Scientist: The target is a sugar kinase from the Pseudomonas syringae group: MNNSPAVKDFQDVLKAAAVQFLQRHHAEHLTYDYHLRERATLFLTSGFNVVDHIASRIVDLAVSDITAICDRQRIDTAGSTSTHAVIVDPETGTAWAIPVSLIFERIVGSIDCTRYRVTNT

The starting minibinder is: SNFSREEIEEIIRIIIRAINQLLRAAGRAAGGGGSISIEVVDADPSLSDEARQILRALIRRLRYLERELRRMQ

Predicted starting complex, target first:
């Protein structure tokens, strides 16, 4: 943990870069799976000449930061129905009931629908 | 190469940000990290040995990536 201040500053920049990389590619795939995490590790090792175990540790920390953010942004499953998803804004505590038909119209039915993964389970 | 043109541009921006952050931490004005030379870094007495070492590596990597980007046109 106790790296020099310069090393810590550099690793903090790399962690911020990993967060942005993961969030950019997560939006394409809607998951932070093993494959995406390996891509982020390669981004750090190949892009910045960072040794593999350091890059992997930085990506793990980045995923932890993202997970904390994502856990604040949520669907309220108890409040949701089969036709309305309740989305909670963690900043204000405000909740919206969004018709599933609107999600189909604006997101699933959009020209970019191929960006979203179809689940088989 | 393993990176698209857009990814190389992103890495370059991140490297410049890291250089500027390390220079700012040493008491220098922010900015100019994309143009700073290894000779200026080596001559700067305000930099710790660790900061100087990291800055050299970042500047070398930046110049390498700039050459790669030019080759890709």

Where do they meet?

Colleague: All structures and outcomes here are computed predictions, not measurements. The site is largely helical and hydrophobic. Binder Phe3, Ile11, Ile14 and Ile15 cover the patch around target Phe43, Gly47 and Phe48, while binder Leu22, Ile54 and Leu58 cover target Ala6, Val7 and Phe10. Binder Glu10 and Arg61 add polar contacts.

Scientist: With that binder as the parent sequence, what does serine in place of Ala57 do?

Colleague: Predicted affinity is about the same. Neither small side chain holds a steady contact with the target from this spot on helix 3. Alanine stays.

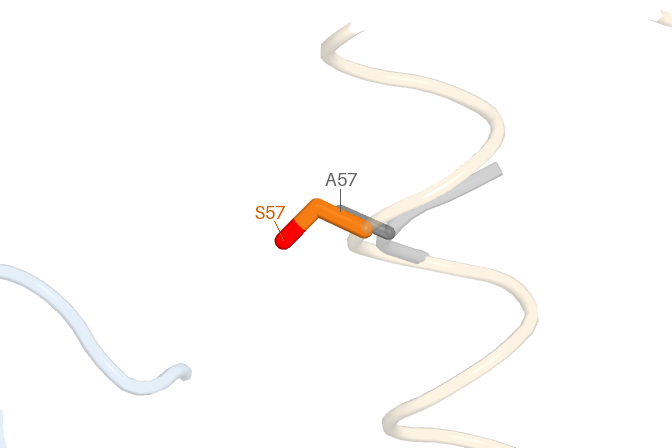
Serine in place of Ala57, with the old side chain gray and the new orange; target residues, otherwise blue, are too distant to appear. These views use one predicted model apiece and draw its polar contacts as dashes; some don't hold up in repeat predictions, and the text doesn't count them.

Scientist: And valine in place of Ala51?

Colleague: The modelled interaction gets weaker. This helix 3 alanine only grazes target Ala6. A branched side chain may crowd it, but the mutant has no reliable placement to confirm that.

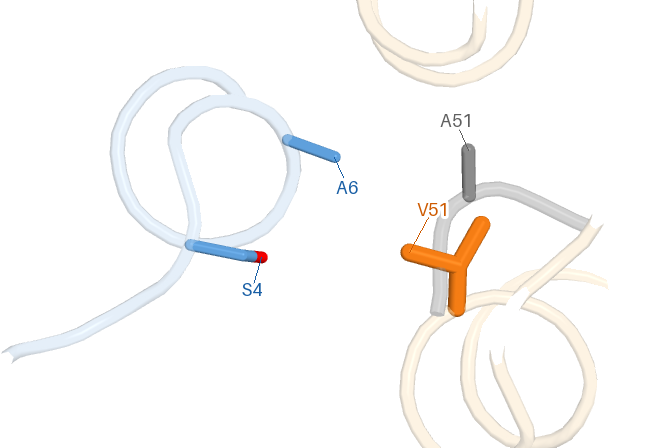
Valine in place of Ala51, near target Ser4 and Ala6.

Scientist: Lysine in place of Glu10, with isoleucine in place of Ala51?

Colleague: Predicted affinity is far lower, and the binding arrangement is uncertain. Glu10, on helix 1, forms a salt bridge with target Arg24, which lysine could repel. Bulk at position 51 may also contribute.

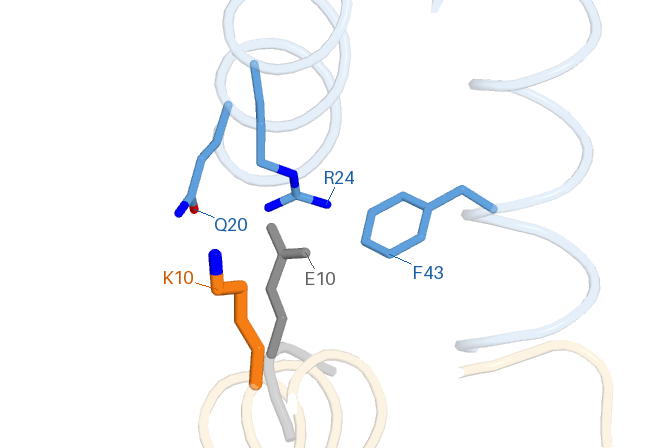
Lysine in place of Glu10, near target Gln20, Arg24 and Phe43.

Scientist: Valine in place of Ile14, and glutamate in place of Arg61?

Colleague: The pair is expected to hurt badly. Ile14 rests against target Ala17 and Phe48, while Arg61 hydrogen-bonds to the backbone of target Ser46 and Gly47. Valine is shorter and glutamate cannot donate those bonds, though without a dependable structure either explanation is tentative.

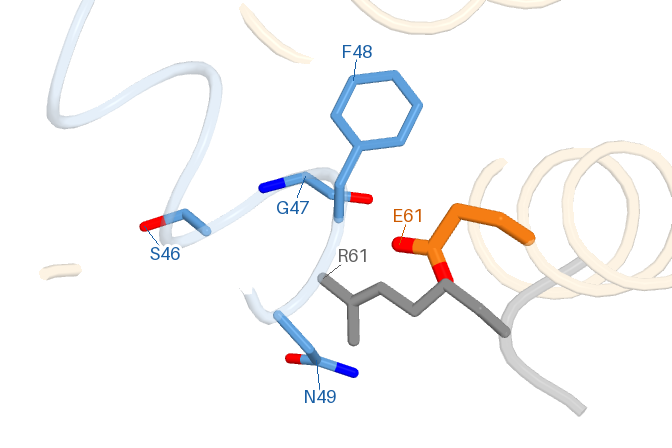
Glutamate in place of Arg61, near target Ser46 through Asn49.

Scientist: What about valine in place of Glu10, serine in place of Gln21 and tyrosine in place of Glu50?

Colleague: The modelled interaction gets much weaker, with no settled arrangement. In the parent sequence, Gln21 brushes target Asp9 and Val13, and Glu50 meets target Ser4. Losing Glu10's salt bridge is one plausible cause among the three edits.

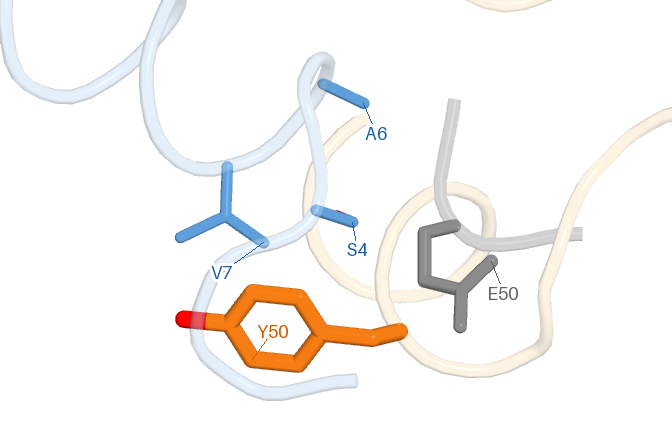
Tyrosine in place of Glu50, near target Ser4, Ala6 and Val7.

Scientist: Phenylalanine in place of Asn2, leucine in place of Ile14 and valine in place of Ala25?

Colleague: Predicted affinity is lower, and the new contacts are unclear. Asn2 has no lasting target contact, and Ala25 just reaches target Asp9. Isoleucine's shape may matter against target Phe48, but that edit isn't isolated.

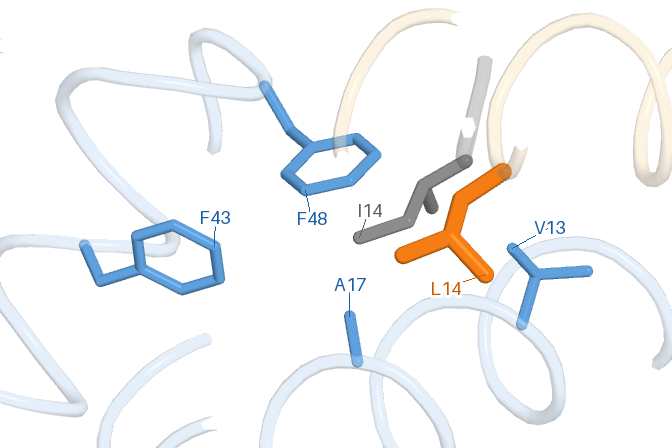
Leucine in place of Ile14, near target Val13, Ala17, Phe43 and Phe48.

Scientist: Lysine in place of both Arg17 and Arg61?

Colleague: Predicted affinity hardly moves, so the parent sequence stands. Position 17 makes no steady contact either way. Lys61 keeps the bond to target Ser46's backbone and bonds to Asn49 instead of Gly47, suggesting that either positively charged donor serves.

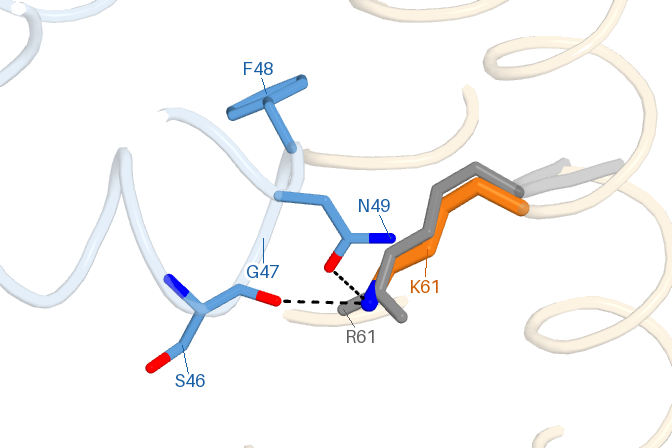
Lysine in place of Arg61, near target Ser46 through Asn49.

Scientist: Tyrosine in place of Phe3?

Colleague: That is expected to hurt greatly. This loop phenylalanine nestles against target Phe43, Ser46 and Gly47. An added hydroxyl may lack room or a bonding partner, although the mutant cannot be placed reliably.

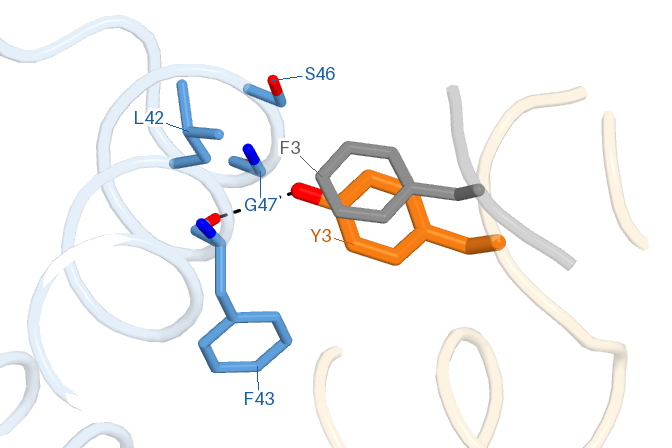
Tyrosine in place of Phe3, near target Leu42, Phe43, Ser46 and Gly47.

Scientist: Arginine in place of Phe3, with threonine in place of Ile11?

Colleague: The modelled interaction gets far weaker, and its geometry is doubtful. Both original residues cover target Phe43 and Gly47, so polar replacements probably undermine the hydrophobic packing.

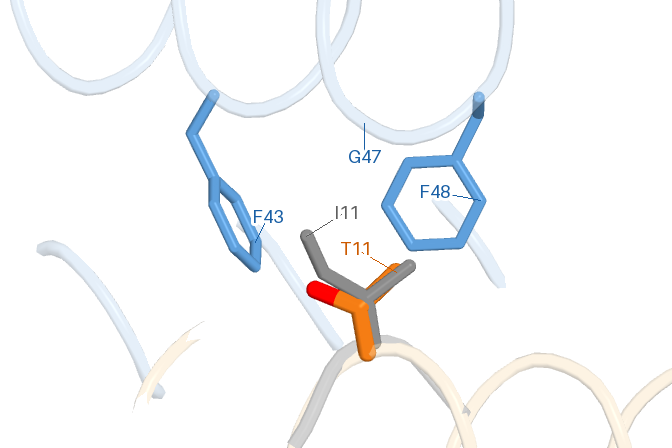
Threonine in place of Ile11, overlaid on the earlier pose near target Phe43, Gly47 and Phe48.

Scientist: Threonine in place of Ala18, and arginine in place of Glu50?

Colleague: Predicted affinity is much lower. Ala18 sits against target Val13, and Glu50 against target Ser4. Added bulk or reversed charge could be responsible; no trustworthy structure distinguishes them.

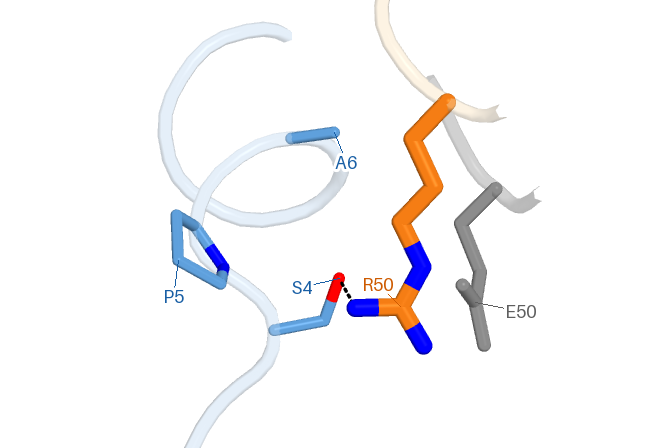
Arginine in place of Glu50, near target Ser4, Pro5 and Ala6.

Scientist: Lysine in place of Leu22?

Colleague: The modelled interaction weakens sharply, leaving the placement unresolved. Leu22, on helix 1, contacts target Ala6, and burying a charge against that nonpolar surface is probably costly.

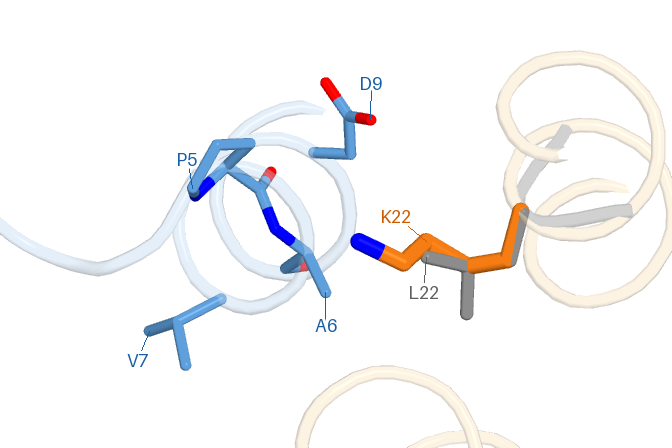
Lysine in place of Leu22, overlaid on the earlier pose near target Ala6, Val7 and Asp9.

Scientist: Phenylalanine in place of Leu65?

Colleague: Predicted affinity is higher, and this becomes the parent sequence. On helix 3, leucine scarcely reaches target Gly47, whereas the ring lies against it, plausibly because glycine leaves its backbone accessible. Binder Arg17 and Gln21 also gain packing against target Val13, while Ile11 loses its Gly47 contact.

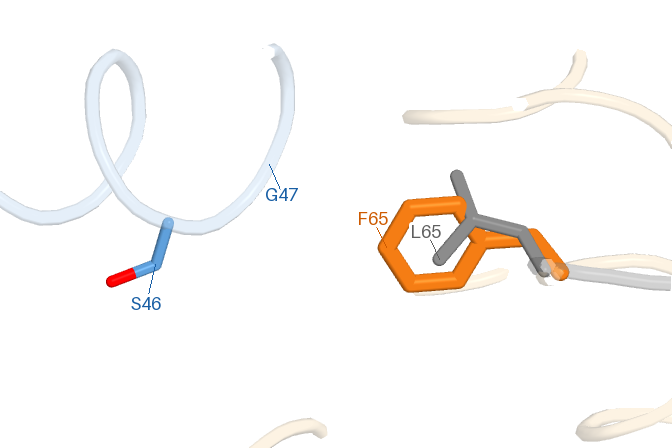
Phenylalanine in place of Leu65, near target Ser46 and Gly47.

Scientist: Methionine in place of Ile54, with glutamate in place of Arg61?

Colleague: Together they are expected to hurt severely, and no clear complex emerges. Ile54 contacts target Ala6, Val7 and Phe10. Glutamate again removes a hydrogen-bond donor, but it never appears alone, so methionine may share the blame.

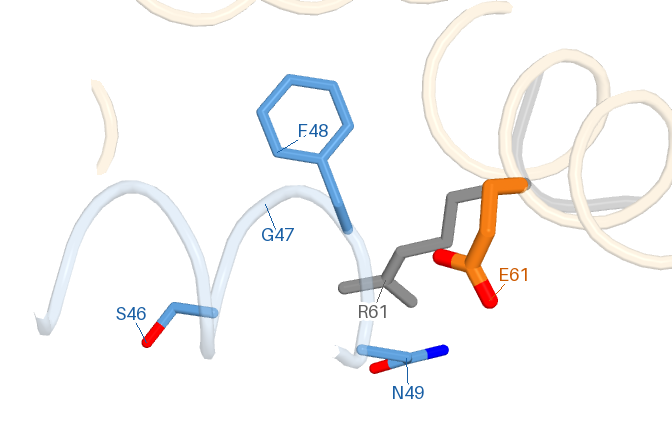
Glutamate in place of Arg61, overlaid on the earlier pose near target Ser46 through Asn49.

Scientist: Aspartate in place of Glu7, and leucine in place of Gly32?

Colleague: Predicted affinity is far lower, with no dependable placement. Neither original residue steadily touches the target, so contacts don't explain it. The binder's loop might need glycine's flexibility.

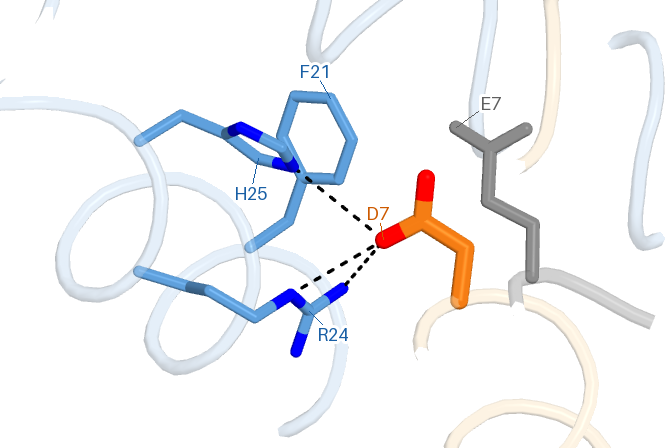
Aspartate in place of Glu7, near target Phe21, Arg24 and His25.

Scientist: Asparagine in place of Ile15?

Colleague: The modelled interaction gets much weaker. Asparagine still touches target Phe48, but an amide is presumably a poorer partner for that ring. Despite some gains elsewhere, binder Phe3, Arg17 and Glu50 lose contact with target Gly47, Val13 and Ser4, respectively.

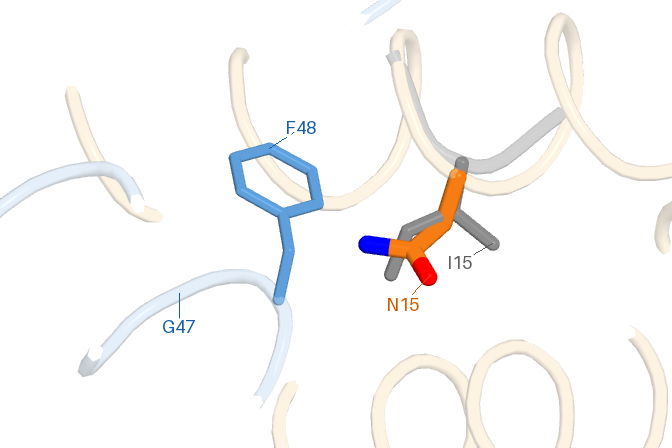
Asparagine in place of Ile15, near target Gly47 and Phe48.

Scientist: Asparagine in place of Ile15, isoleucine in place of Gln21 and phenylalanine in place of Leu22?

Colleague: The modelled interaction gets stronger, and all three enter the parent sequence. Phe22 extends beyond target Ala6 to Val7 and Phe10. Ile21 trades target Val13 for Ala6 and keeps Asp9, while Asn15 now hydrogen-bonds to target Gly47's backbone. Binder Glu7 gains a salt bridge with target Arg24, though Ala18 loses target Val13. Since asparagine alone is expected to hurt, one or both companion edits apparently compensate, perhaps through broader hydrophobic packing.

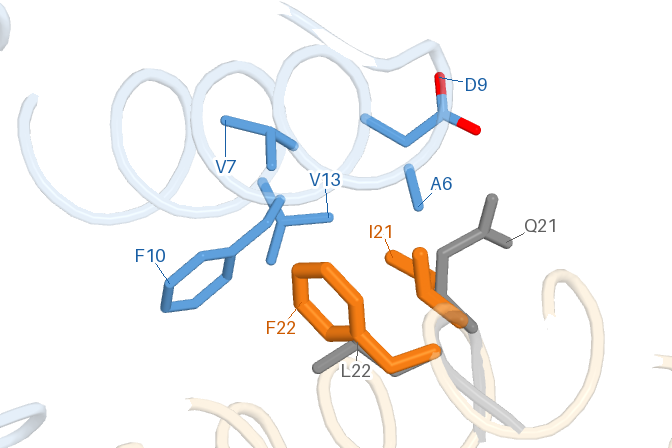
Isoleucine in place of Gln21 and phenylalanine in place of Leu22, with the old binder overlaid on the new pose near target Ala6, Val7, Asp9 and Phe10.

Scientist: Aspartate in place of Glu7, with methionine in place of Asp44?

Colleague: Predicted affinity is higher, and both edits carry forward. Asp7 retains the salt bridge to target Arg24 and the hydrogen bond to His25, while loop position 44 has no steady contact before or after. Binder Phe3, Glu6 and Glu10 gain contacts with target Leu42, Arg24 and Phe43, respectively. Neither edit earns sole credit, and the earlier Asp7 mutant has a different partner edit and parent sequence.

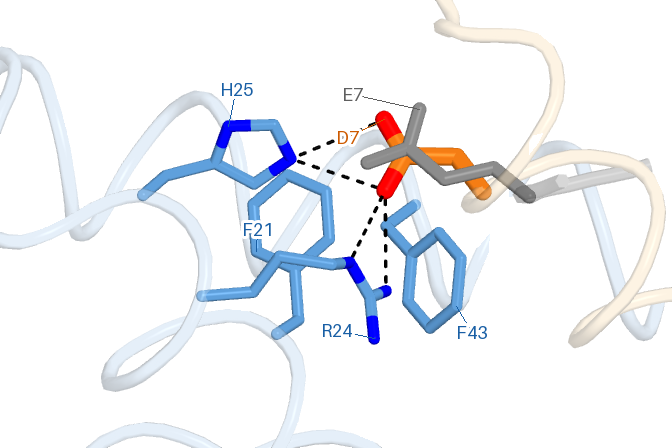
Aspartate in place of Glu7, near target Phe21, Arg24, His25 and Phe43.

Scientist: Proline in place of Ala30, alanine in place of Gly33 and glutamate in place of Arg60?

Colleague: The modelled interaction is essentially unchanged, and none is kept. The two loop positions and position 60 on helix 3 make no lasting target contact in either form.

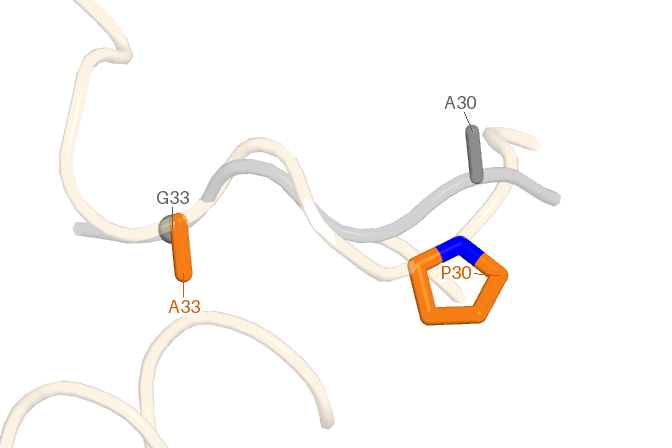
Proline in place of Ala30 and alanine in place of Gly33, with no target residue near enough to draw.

Scientist: Isoleucine in place of Arg17, and tyrosine in place of Arg28?

Colleague: Predicted affinity stays about level, so the parent sequence remains. Isoleucine touches target Val13 as arginine does, suggesting the charge is dispensable. Neither residue at loop position 28 engages the target steadily.

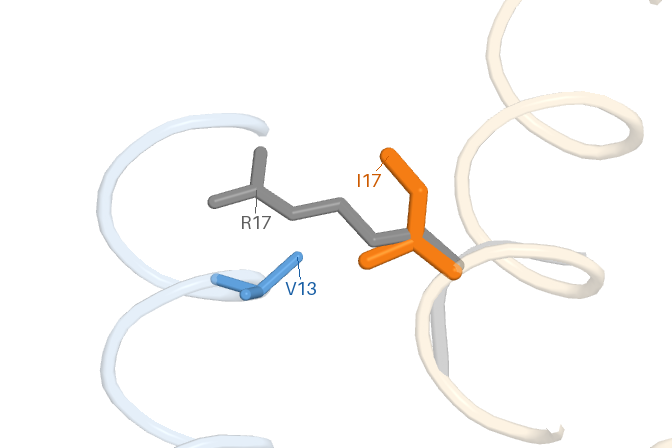
Isoleucine in place of Arg17, near target Val13.

Scientist: Which design comes out best?

Colleague: The one carrying Asp7, Asn15, Ile21, Phe22, Met44 and Phe65, with far higher predicted affinity than the start and a confidently modelled interface: SNFSREDIEEIIRINIRAINIFLRAAGRAAGGGGSISIEVVDAMPSLSDEARQILRALIRRLRYFERELRRMQ

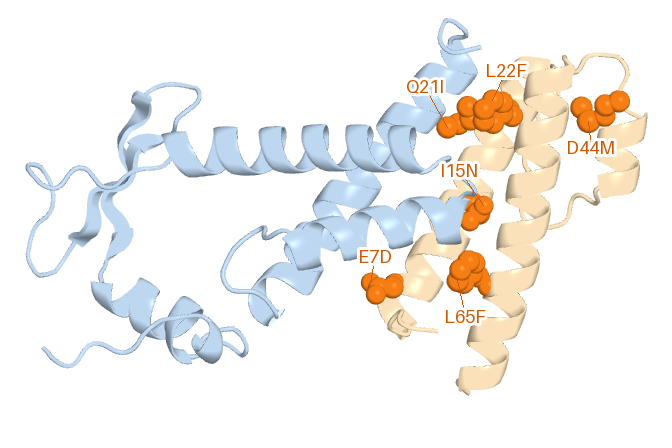
The final complex, with the target pale blue, the binder pale orange and side chains that differ from the start as orange spheres.

Scientist: So what does this target want from a binder?

Colleague: The predictions favor hydrophobic cover on two patches. Binder Phe3, Ile11, Ile14 and Phe65 serve the patch around target Phe43, Gly47 and Phe48, while binder Ala18, Ile21, Phe22 and Leu58 serve the one around target Ala6 and Phe10. They also favor acidic side chains at binder positions 7 and 10, facing target Arg24, and a positively charged donor at 61 for target Ser46's backbone.

In the binder, they argue against tyrosine at 3, lysine at 22, branched bulk at 51, and asparagine at 15 without its companion edits. Replacing Glu10 or making position 61 acidic also looks unfavorable, though that evidence comes only from combined edits.